# Designing a nanobody against ribosomal protein uL22

A lone phenylalanine supplies the only aromatic ring at a largely helical site on large ribosomal subunit protein uL22 from *Erythrobacter litoralis*. The binder here is a nanobody (VHH).

Target sequence: MGKAKSPRRVADNEALAVGTTIRGSAQKLNLVAELIRGKKAEEALNILAFSKKAMARDASKVLASAIANAENNHDLDVDALVVAEASVGKSITMKRFHTRGRGKSTRILKPFSKLRIVVREVEEA

Starting binder: QLQLVESGGGLVQAGGSMRLSCAASRNIGGDSVGWHRQAPGKQRELVAKIIRGLTAYADSVKGRFTISRDNTKNTVYLQMNSLKVEDTAVYYCAADDLDIDIEYWGQGTQVTVSS

Structure prediction before any mutation:
């Protein structure tokens, strides 16, 4: 039970995509993710496509992948999709030691973030 | 290796209509395809985008322009109605191959709207 980890399962009416190496801070990426949480997929696409935020292009690609997965892999109706989850986390921080001649090392930090998007097919009332 | 060829541009009077075509060298039904435009002295801007039948439009063209896709012809269209002089620009087709994260661009087609 404790060893089951956070399951990566999604419901049968959901599809998932993850962008794992998005350059930039998680705080900035979360501002983008907030714009689309709970939105219909078409509205979310519009918001991201015309956003001036730098990471919106990366988020748009993750959203597009989730939509494609929904249609291709789960046979969901893309017109009925909503963004059920848009969660952000730190991915990796590349910690490199660069030798600069005489054995000196320089540590270079490159923050990367991850974005997890789940889309869910919802019934139209 | 995706080639995009735009066509359908030209001269049109304000209030008129025009349809641009973007013919692709392979099936692009899985790709994100967009129309961009660049007016003289201005930055290139996204006009409309389509993926899987979902569409997005710039506010300046909503209700006047329609993006559509014909997968049997590997072609994406931009139907432009109620054209205005400010719509004058070179229009470019662009496609994102989401599987390999590569963006492809066409050569552009000139649209000129006269008053």

Numbering runs sequentially along each chain, without an antibody scheme. All structures and effects on binding described here are computed predictions, not laboratory measurements.

At the start, the binder's CDR2 loop makes most of the contacts, CDR3 pairs acidic side chains with target Arg57 and Lys61, and framework Leu46 rests against target Ala49 and Phe50. Each design makes replacements in the template, meaning the best design so far, and is compared with it.

## D101E + E103Y

Q: Does D101E + E103Y make this a weaker binder?

A: Yes, it is predicted to be much weaker. In CDR3, Asp101 and Glu103 form salt bridges with target Lys61 and Arg57, respectively. Glu101 keeps the charge but finds no steady partner, and Tyr103 only grazes target Arg57. Some packing elsewhere is lost too. Losing both bridges plausibly explains the drop, though neither replacement can be singled out.

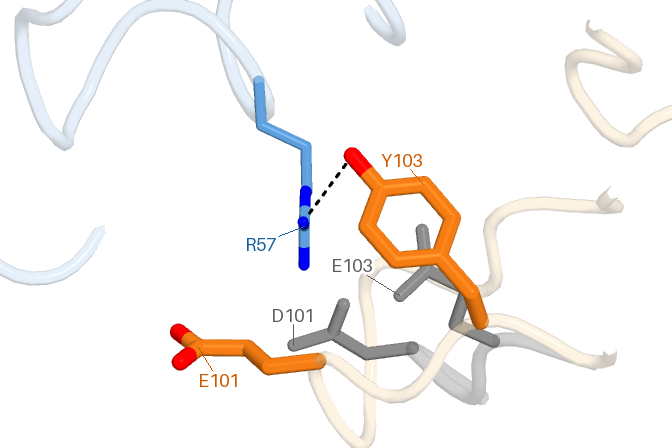
D101E + E103Y near target Arg57, with the old binder laid onto the new pose, old side chains in gray, new ones in orange and the target in blue. The close-ups each come from a single predicted structure, whose polar contacts are dashed; a bond that most other predictions lack is treated as absent in the text.

## G30N + I51V

Q: If G30N + I51V were the only difference from the template, would binding remain the same?

A: No, it is predicted to increase, and this design becomes the template. In CDR1, Asn30 hydrogen-bonds to target Asn72, where glycine has no steady contact. In CDR2, Ile51 meets only target Ala64, while the smaller Val51 also settles against Leu45 and Ile67. The added bond, a better hydrophobic fit or both may be responsible.

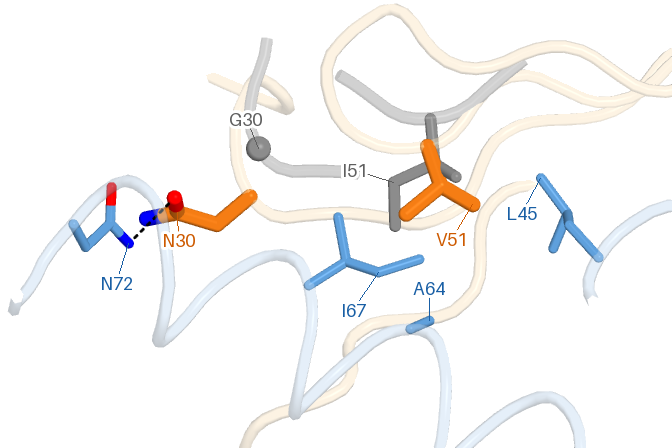
G30N + I51V with target Leu45, Ala64, Ile67 and Asn72.

## R52K + L54M

Q: Is complex formation favored or disfavored by R52K + L54M?

A: Disfavored, according to the prediction. In CDR2, Lys52 preserves arginine's salt bridge to target Glu71 and hydrogen bond to Asn72. Binder Leu54 sits in a pocket formed by target Ala41, Glu42, Ile67, Val78 and Asp79, and Met54 loses touch with Asp79. Methionine may fit less snugly, but this pair alone cannot show that.

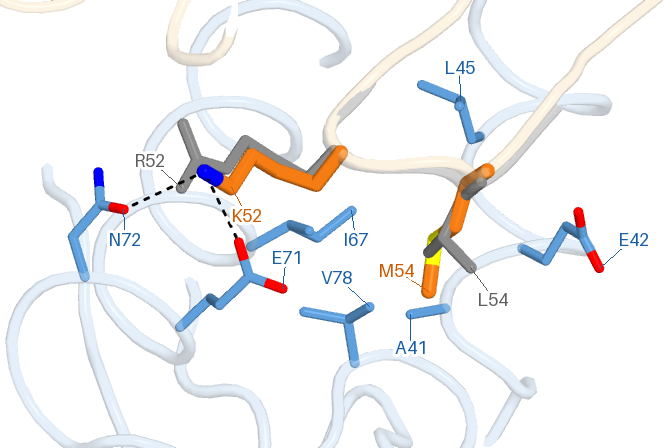
R52K + L54M with target Ala41, Glu42, Ile67, Glu71, Asn72 and Val78.

## T55D + D96E

Q: If the template acquires T55D + D96E, which way does binding move?

A: Downward, in the model. In CDR2, Thr55 makes backbone hydrogen bonds with target Glu42 and Asn46. Asp55 keeps only the first and puts a negative charge beside that glutamate, which probably repels it. Meanwhile, lengthening CDR3 Asp96 to glutamate moves its salt bridge from target Arg57 to Lys61, and this may also matter.

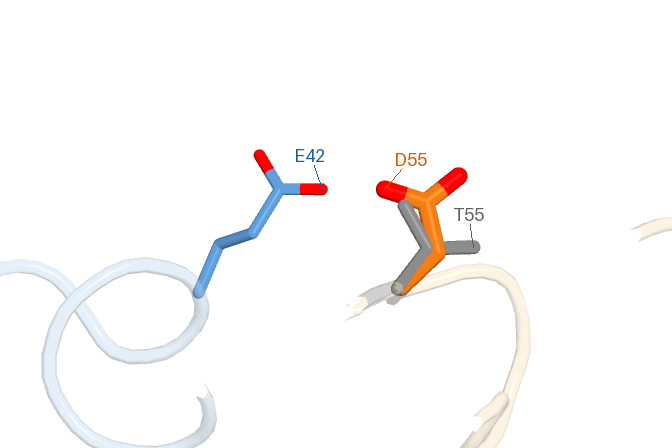
T55D beside target Glu42.

## D101Y

Q: Could you tell me whether D101Y improves affinity?

A: No, predicted affinity is steady, and the template stays. Tyr101 trades the salt bridge with target Lys61 for packing against that lysine and a hydrogen bond to Ser65. Binder Asp96 also loses its bridge to target Arg57. The new contacts seem to offset these losses.

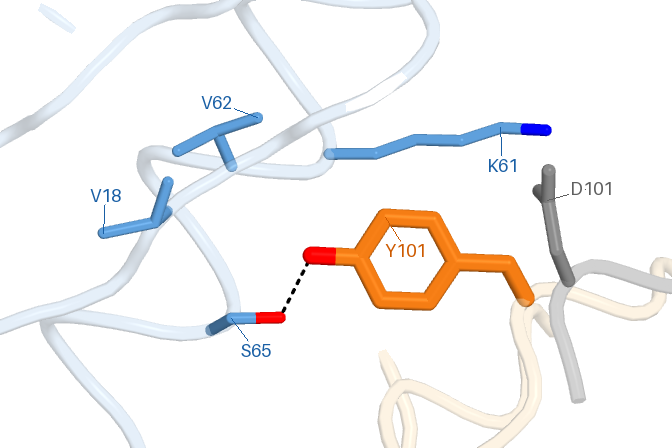
D101Y with target Val18, Lys61, Val62 and Ser65.

## R52H

Q: What is R52H likely to do to binding?

A: Likely nothing, by the prediction, so it is not adopted. His52 still lies against target Ile67 and Ala68. It contacts and hydrogen-bonds to target Glu71, but lacks arginine's salt bridge and the bond to Asn72. A full positive charge appears dispensable here.

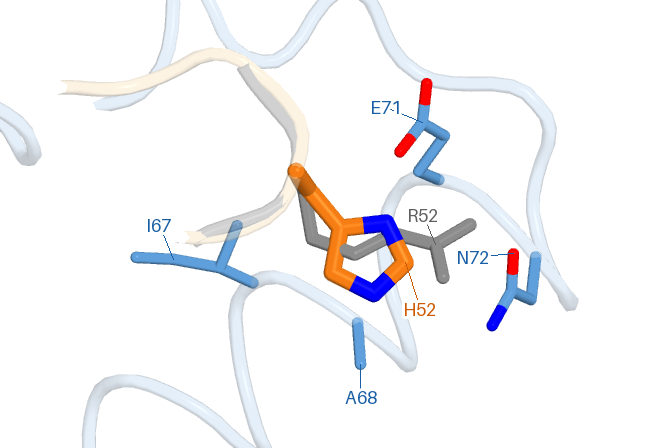
R52H with target Ile67, Ala68, Glu71 and Asn72.

## L54R

Q: Might L54R make the nanobody a weaker binder?

A: Yes, far weaker in the prediction. The complex cannot be modelled reliably, so there are no new contacts to interpret. A reasonable inference is that long, charged arginine cannot take leucine's place against the hydrophobic side chains of target Ala41, Ile67 and Val78.

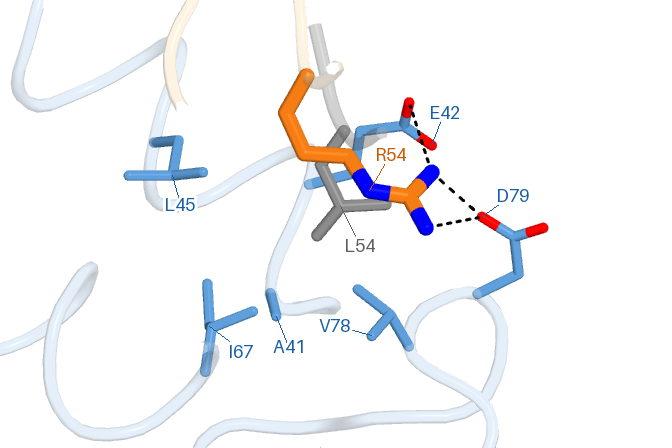
L54R with target Ala41, Glu42, Leu45, Ile67, Val78 and Asp79.

## L54V + D96K

Q: With L54V + D96K as the only change, would binding stay the same?

A: No, it is expected to decrease. The shorter Val54 picks up target Leu45 but no longer reaches Ala41 or Asp79, and neighboring binder Thr55 loses its backbone hydrogen bonds. Lys96 turns a salt bridge with target Arg57 into a meeting of positive charges. Both an underfilled pocket and repulsion could contribute.

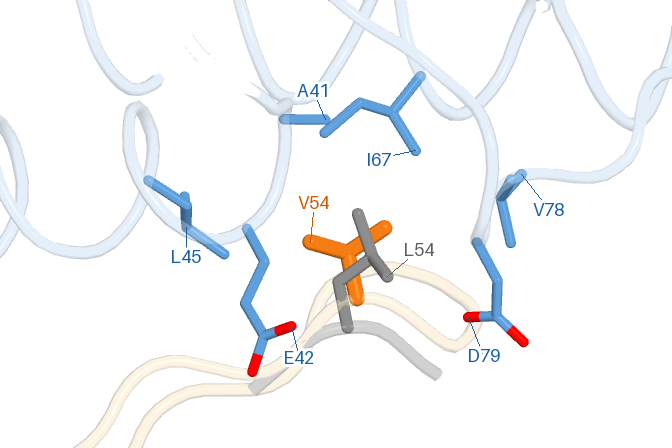
L54V with target Ala41, Glu42, Leu45, Ile67, Val78 and Asp79.

## A56N + D101V

Q: Does A56N + D101V favor or disfavor the complex?

A: The modelled complex is strongly disfavored. In CDR2, Asn56 keeps alanine's contacts with target Leu45 and Asn46 and adds a hydrogen bond to the Glu42 backbone. However, binder Thr55 and Tyr57 lose their backbone bonds to target Asn46, suggesting that the larger side chain disturbs this stretch. Val101 also gives up the bridge to target Lys61, and binder Asn30 releases target Asn72, so the cause may be shared.

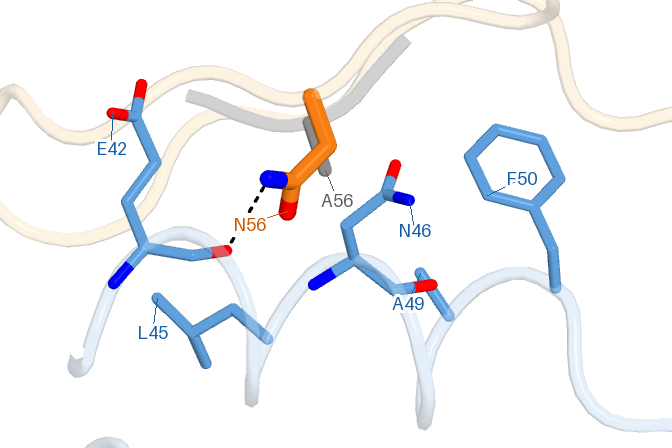
A56N with target Glu42, Leu45, Asn46, Ala49 and Phe50.

## R52K

Q: Suppose the template acquires R52K alone: where does binding go?

A: Upward, the prediction says, and this design becomes the template. Lys52 retains all of arginine's interactions and also lies against target Glu71, perhaps because its slimmer tip fits more closely. This points to methionine as the liability in R52K + L54M.

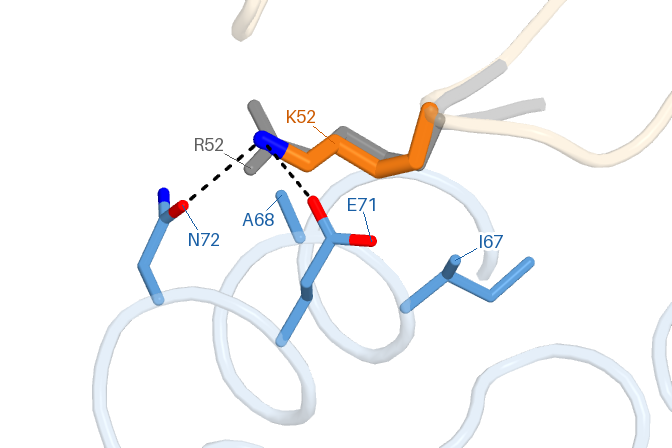
R52K with target Ile67, Ala68, Glu71 and Asn72.

## L54K

Q: Does L54K improve affinity for the target?

A: No, computed affinity drops sharply. Lys54 stays against target Glu42 and forms a salt bridge with Asp79, but it abandons Ala41, Ile67 and Val78, and the binder shifts position. The charge pair apparently cannot repay the lost hydrophobic packing.

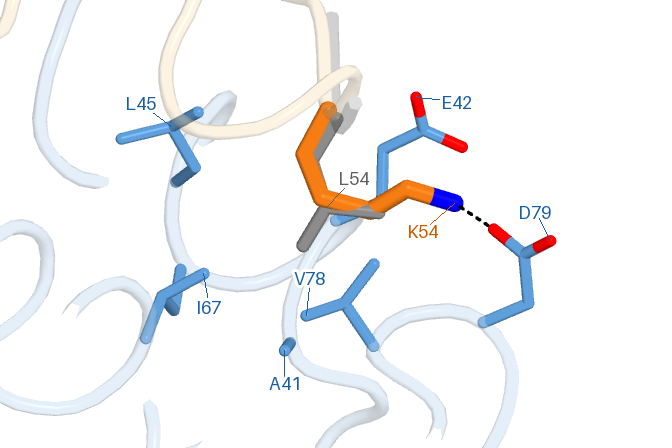
L54K with target Ala41, Glu42, Leu45, Ile67, Val78 and Asp79.

## D31M + K52G

Q: What is the likely effect of D31M + K52G?

A: It is predicted to diminish binding. Neither aspartate nor methionine at CDR1 position 31 holds a steady contact. Gly52 merely brushes the target, giving up lysine's packing and its bonds to target Glu71 and Asn72. That missing side chain is the likelier cause, although it is not tested alone.

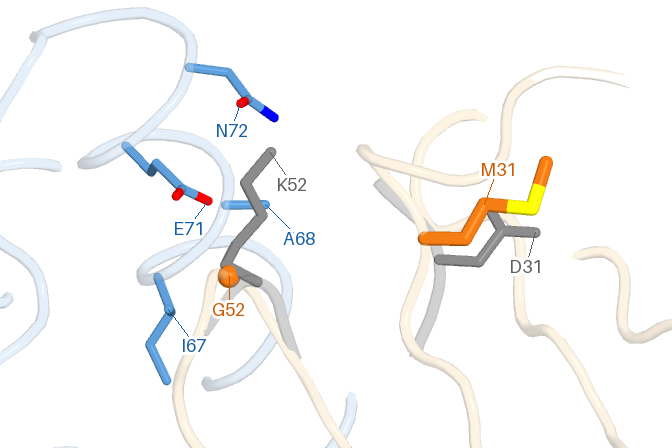
D31M + K52G with target Ile67, Ala68, Glu71 and Asn72.

## K52I

Q: Would you say K52I makes a weaker binder?

A: Not weaker, just equivalent in the model, and the template keeps lysine. Ile52 forms neither the salt bridge nor the hydrogen bond, yet it covers target Ile67, Ala68 and Glu71 and reaches Val78. Extra hydrophobic contact seems able to stand in for the polar interactions.

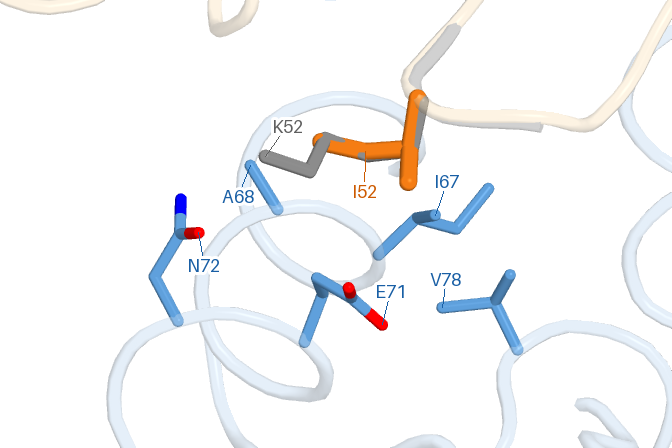
K52I with target Ile67, Ala68, Glu71, Asn72 and Val78.

## S32R + A56S

Q: If only S32R + A56S separated a design from the template, would binding hold level?

A: No, predicted binding falls steeply. In CDR1, Ser32 hardly reaches target Ala64. Arg32 gains packing and hydrogen bonds around target Ser60, but brings its positive charge close to Arg57 and Lys61. Ser56 bonds to the backbone of target Asn46 while losing alanine's contact with Leu45, and binder Val51 parts from target Ile67. Repulsion and lost hydrophobic contact may together outweigh the new bonds.

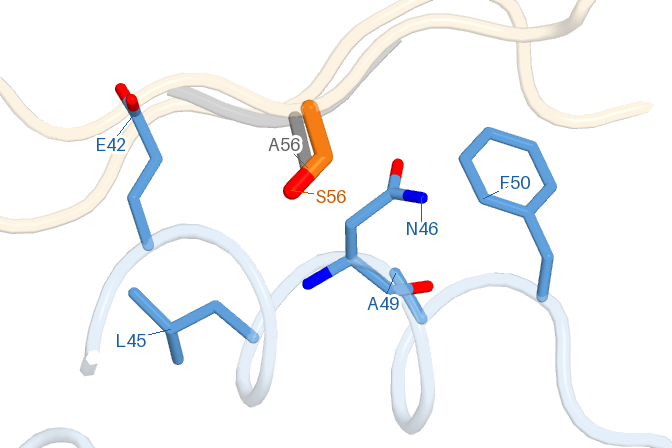
A56S with target Glu42, Leu45, Asn46, Ala49 and Phe50.

## G53R

Q: Is complex formation helped or hindered by G53R?

A: Neither, as modelled, so the template is unchanged. In CDR2, Gly53 only skims target Glu42 and Val78. Arg53 forms salt bridges with target Glu71, Asp77 and Asp79 and rests against Val78 and Asp79. These contacts do not explain the flat result, though the cost of stripping water from charged groups may cancel the gain.

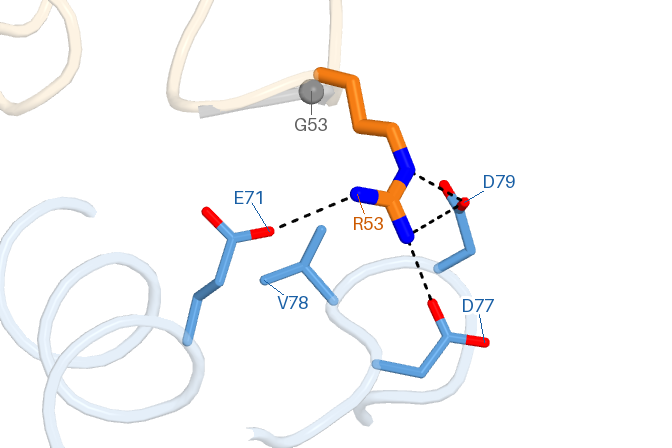
G53R with target Glu71, Asp77, Val78 and Asp79.

## L54M + E103M

Q: In which direction would L54M + E103M move binding?

A: Far downward, by the prediction. Met54 again loses target Asp79, and binder Val51 loses target Ile67. Uncharged Met103 cannot keep glutamate's salt bridge and scarcely meets target Arg57. Both designs that remove Glu103 fare very poorly, which suggests that its bridge matters, but each carries another replacement.

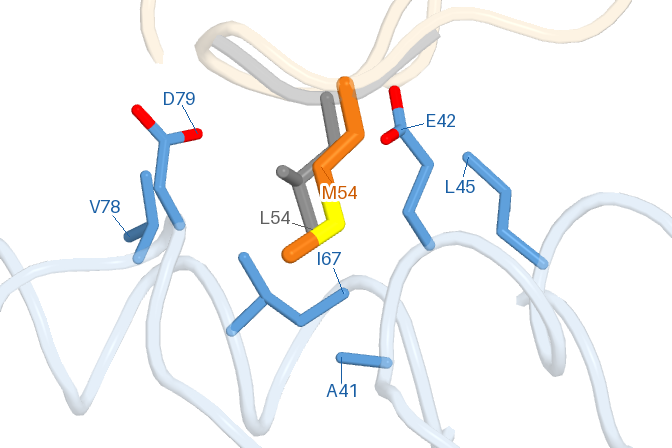
L54M with target Ala41, Glu42, Leu45, Ile67, Val78 and Asp79.

## G53R + D96L

Q: Can you tell me whether G53R + D96L improves affinity?

A: Yes, predicted affinity improves, and this design becomes the template. Arg53 again pairs with target Glu71, Asp77 and Asp79. Binder Asp96 by now only grazes target Arg57 and Lys61, whereas Leu96 lies against that lysine, probably along its hydrocarbon stem. Since G53R alone is neutral, leucine appears to tip the balance, either by itself or together with arginine.

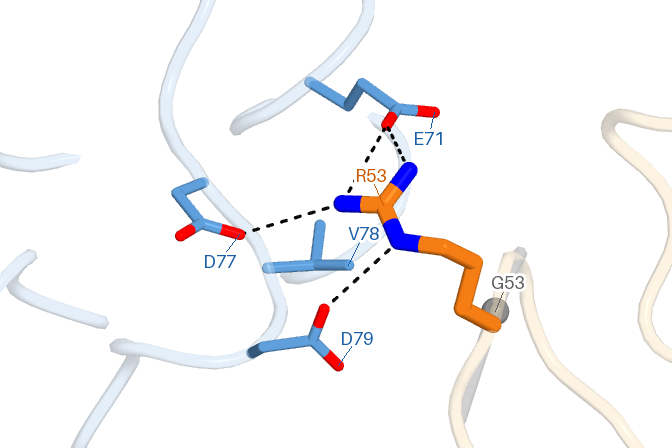
G53R with target Glu71, Asp77, Val78 and Asp79.

## D101S

Q: What is D101S likely to do?

A: Likely nothing to computed binding, and aspartate stays. Ser101 gives up both the packing and the salt bridge with target Lys61, with no evident compensation. Taken with D101Y, this suggests that the bridge contributes little.

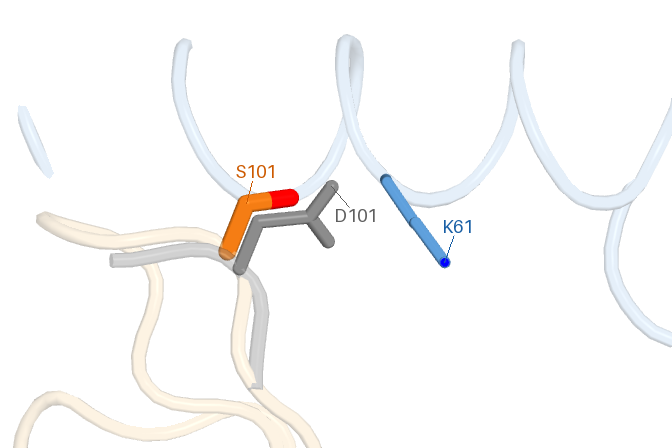
D101S beside target Lys61.

## T55I + L98Y

Q: Does T55I + L98Y weaken the binder?

A: Yes, it is predicted to be weaker. Ile55 preserves threonine's backbone hydrogen bonds, and in CDR3, Tyr98 extends leucine's contact with target Ala64 to Ser65 and Ala68. Binder Lys52 gains target Val78, but binder Tyr57 loses its backbone bond to target Asn46. Either replacement may nudge CDR2 out of alignment.

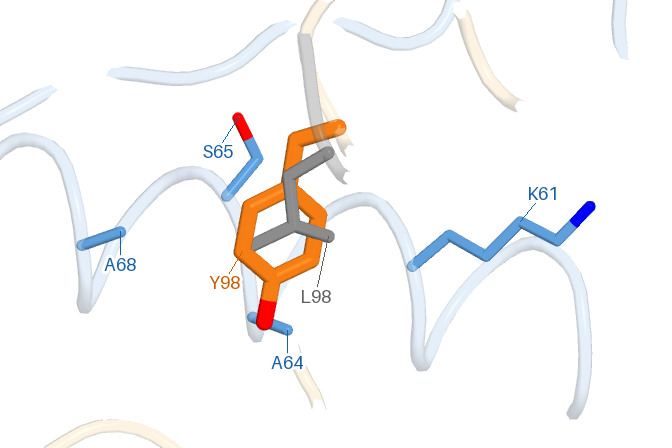
L98Y with target Lys61, Ala64, Ser65 and Ala68.

## G30N + I51V + R52K + G53R + D96L

The best design carries these replacements and is predicted to bind far better than the starting nanobody, with a confidently modelled interface.

Final binder: QLQLVESGGGLVQAGGSMRLSCAASRNIGNDSVGWHRQAPGKQRELVAKIVKRLTAYADSVKGRFTISRDNTKNTVYLQMNSLKVEDTAVYYCAALDLDIDIEYWGQGTQVTVSS

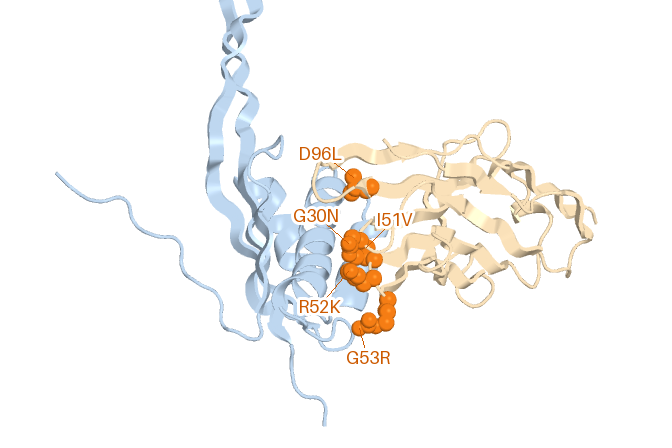
The whole final complex, with the target pale blue, the binder pale orange and side chains that differ from the start as orange spheres.

## What this target wants from a binder

The predictions favor an interface carried by CDR2. Leu54 suits the pocket around target Ala41, Ile67 and Val78: designs with methionine or valine there do worse, and arginine or lysine alone is very costly. Position 52 appears to need a side chain that covers target Ile67 and Ala68. Lysine beats arginine, isoleucine matches lysine, and histidine matches arginine. Thr55, a small Ala56 and Tyr57 are best retained, with their run of backbone bonds to target Glu42 and Asn46 intact.

Around this core, the predictions favor polar Asn30 together with compact, hydrophobic Val51, and Arg53 at the target's acidic patch together with Leu96 against target Lys61. An acidic residue at binder position 103, facing target Arg57, seems worth keeping, whereas position 101 accepts aspartate, tyrosine or serine.

They disfavor designs that put negative charge beside target Glu42, put positive charge beside target Arg57 and Lys61, or gain side-chain contacts at the expense of CDR2's backbone hydrogen bonds.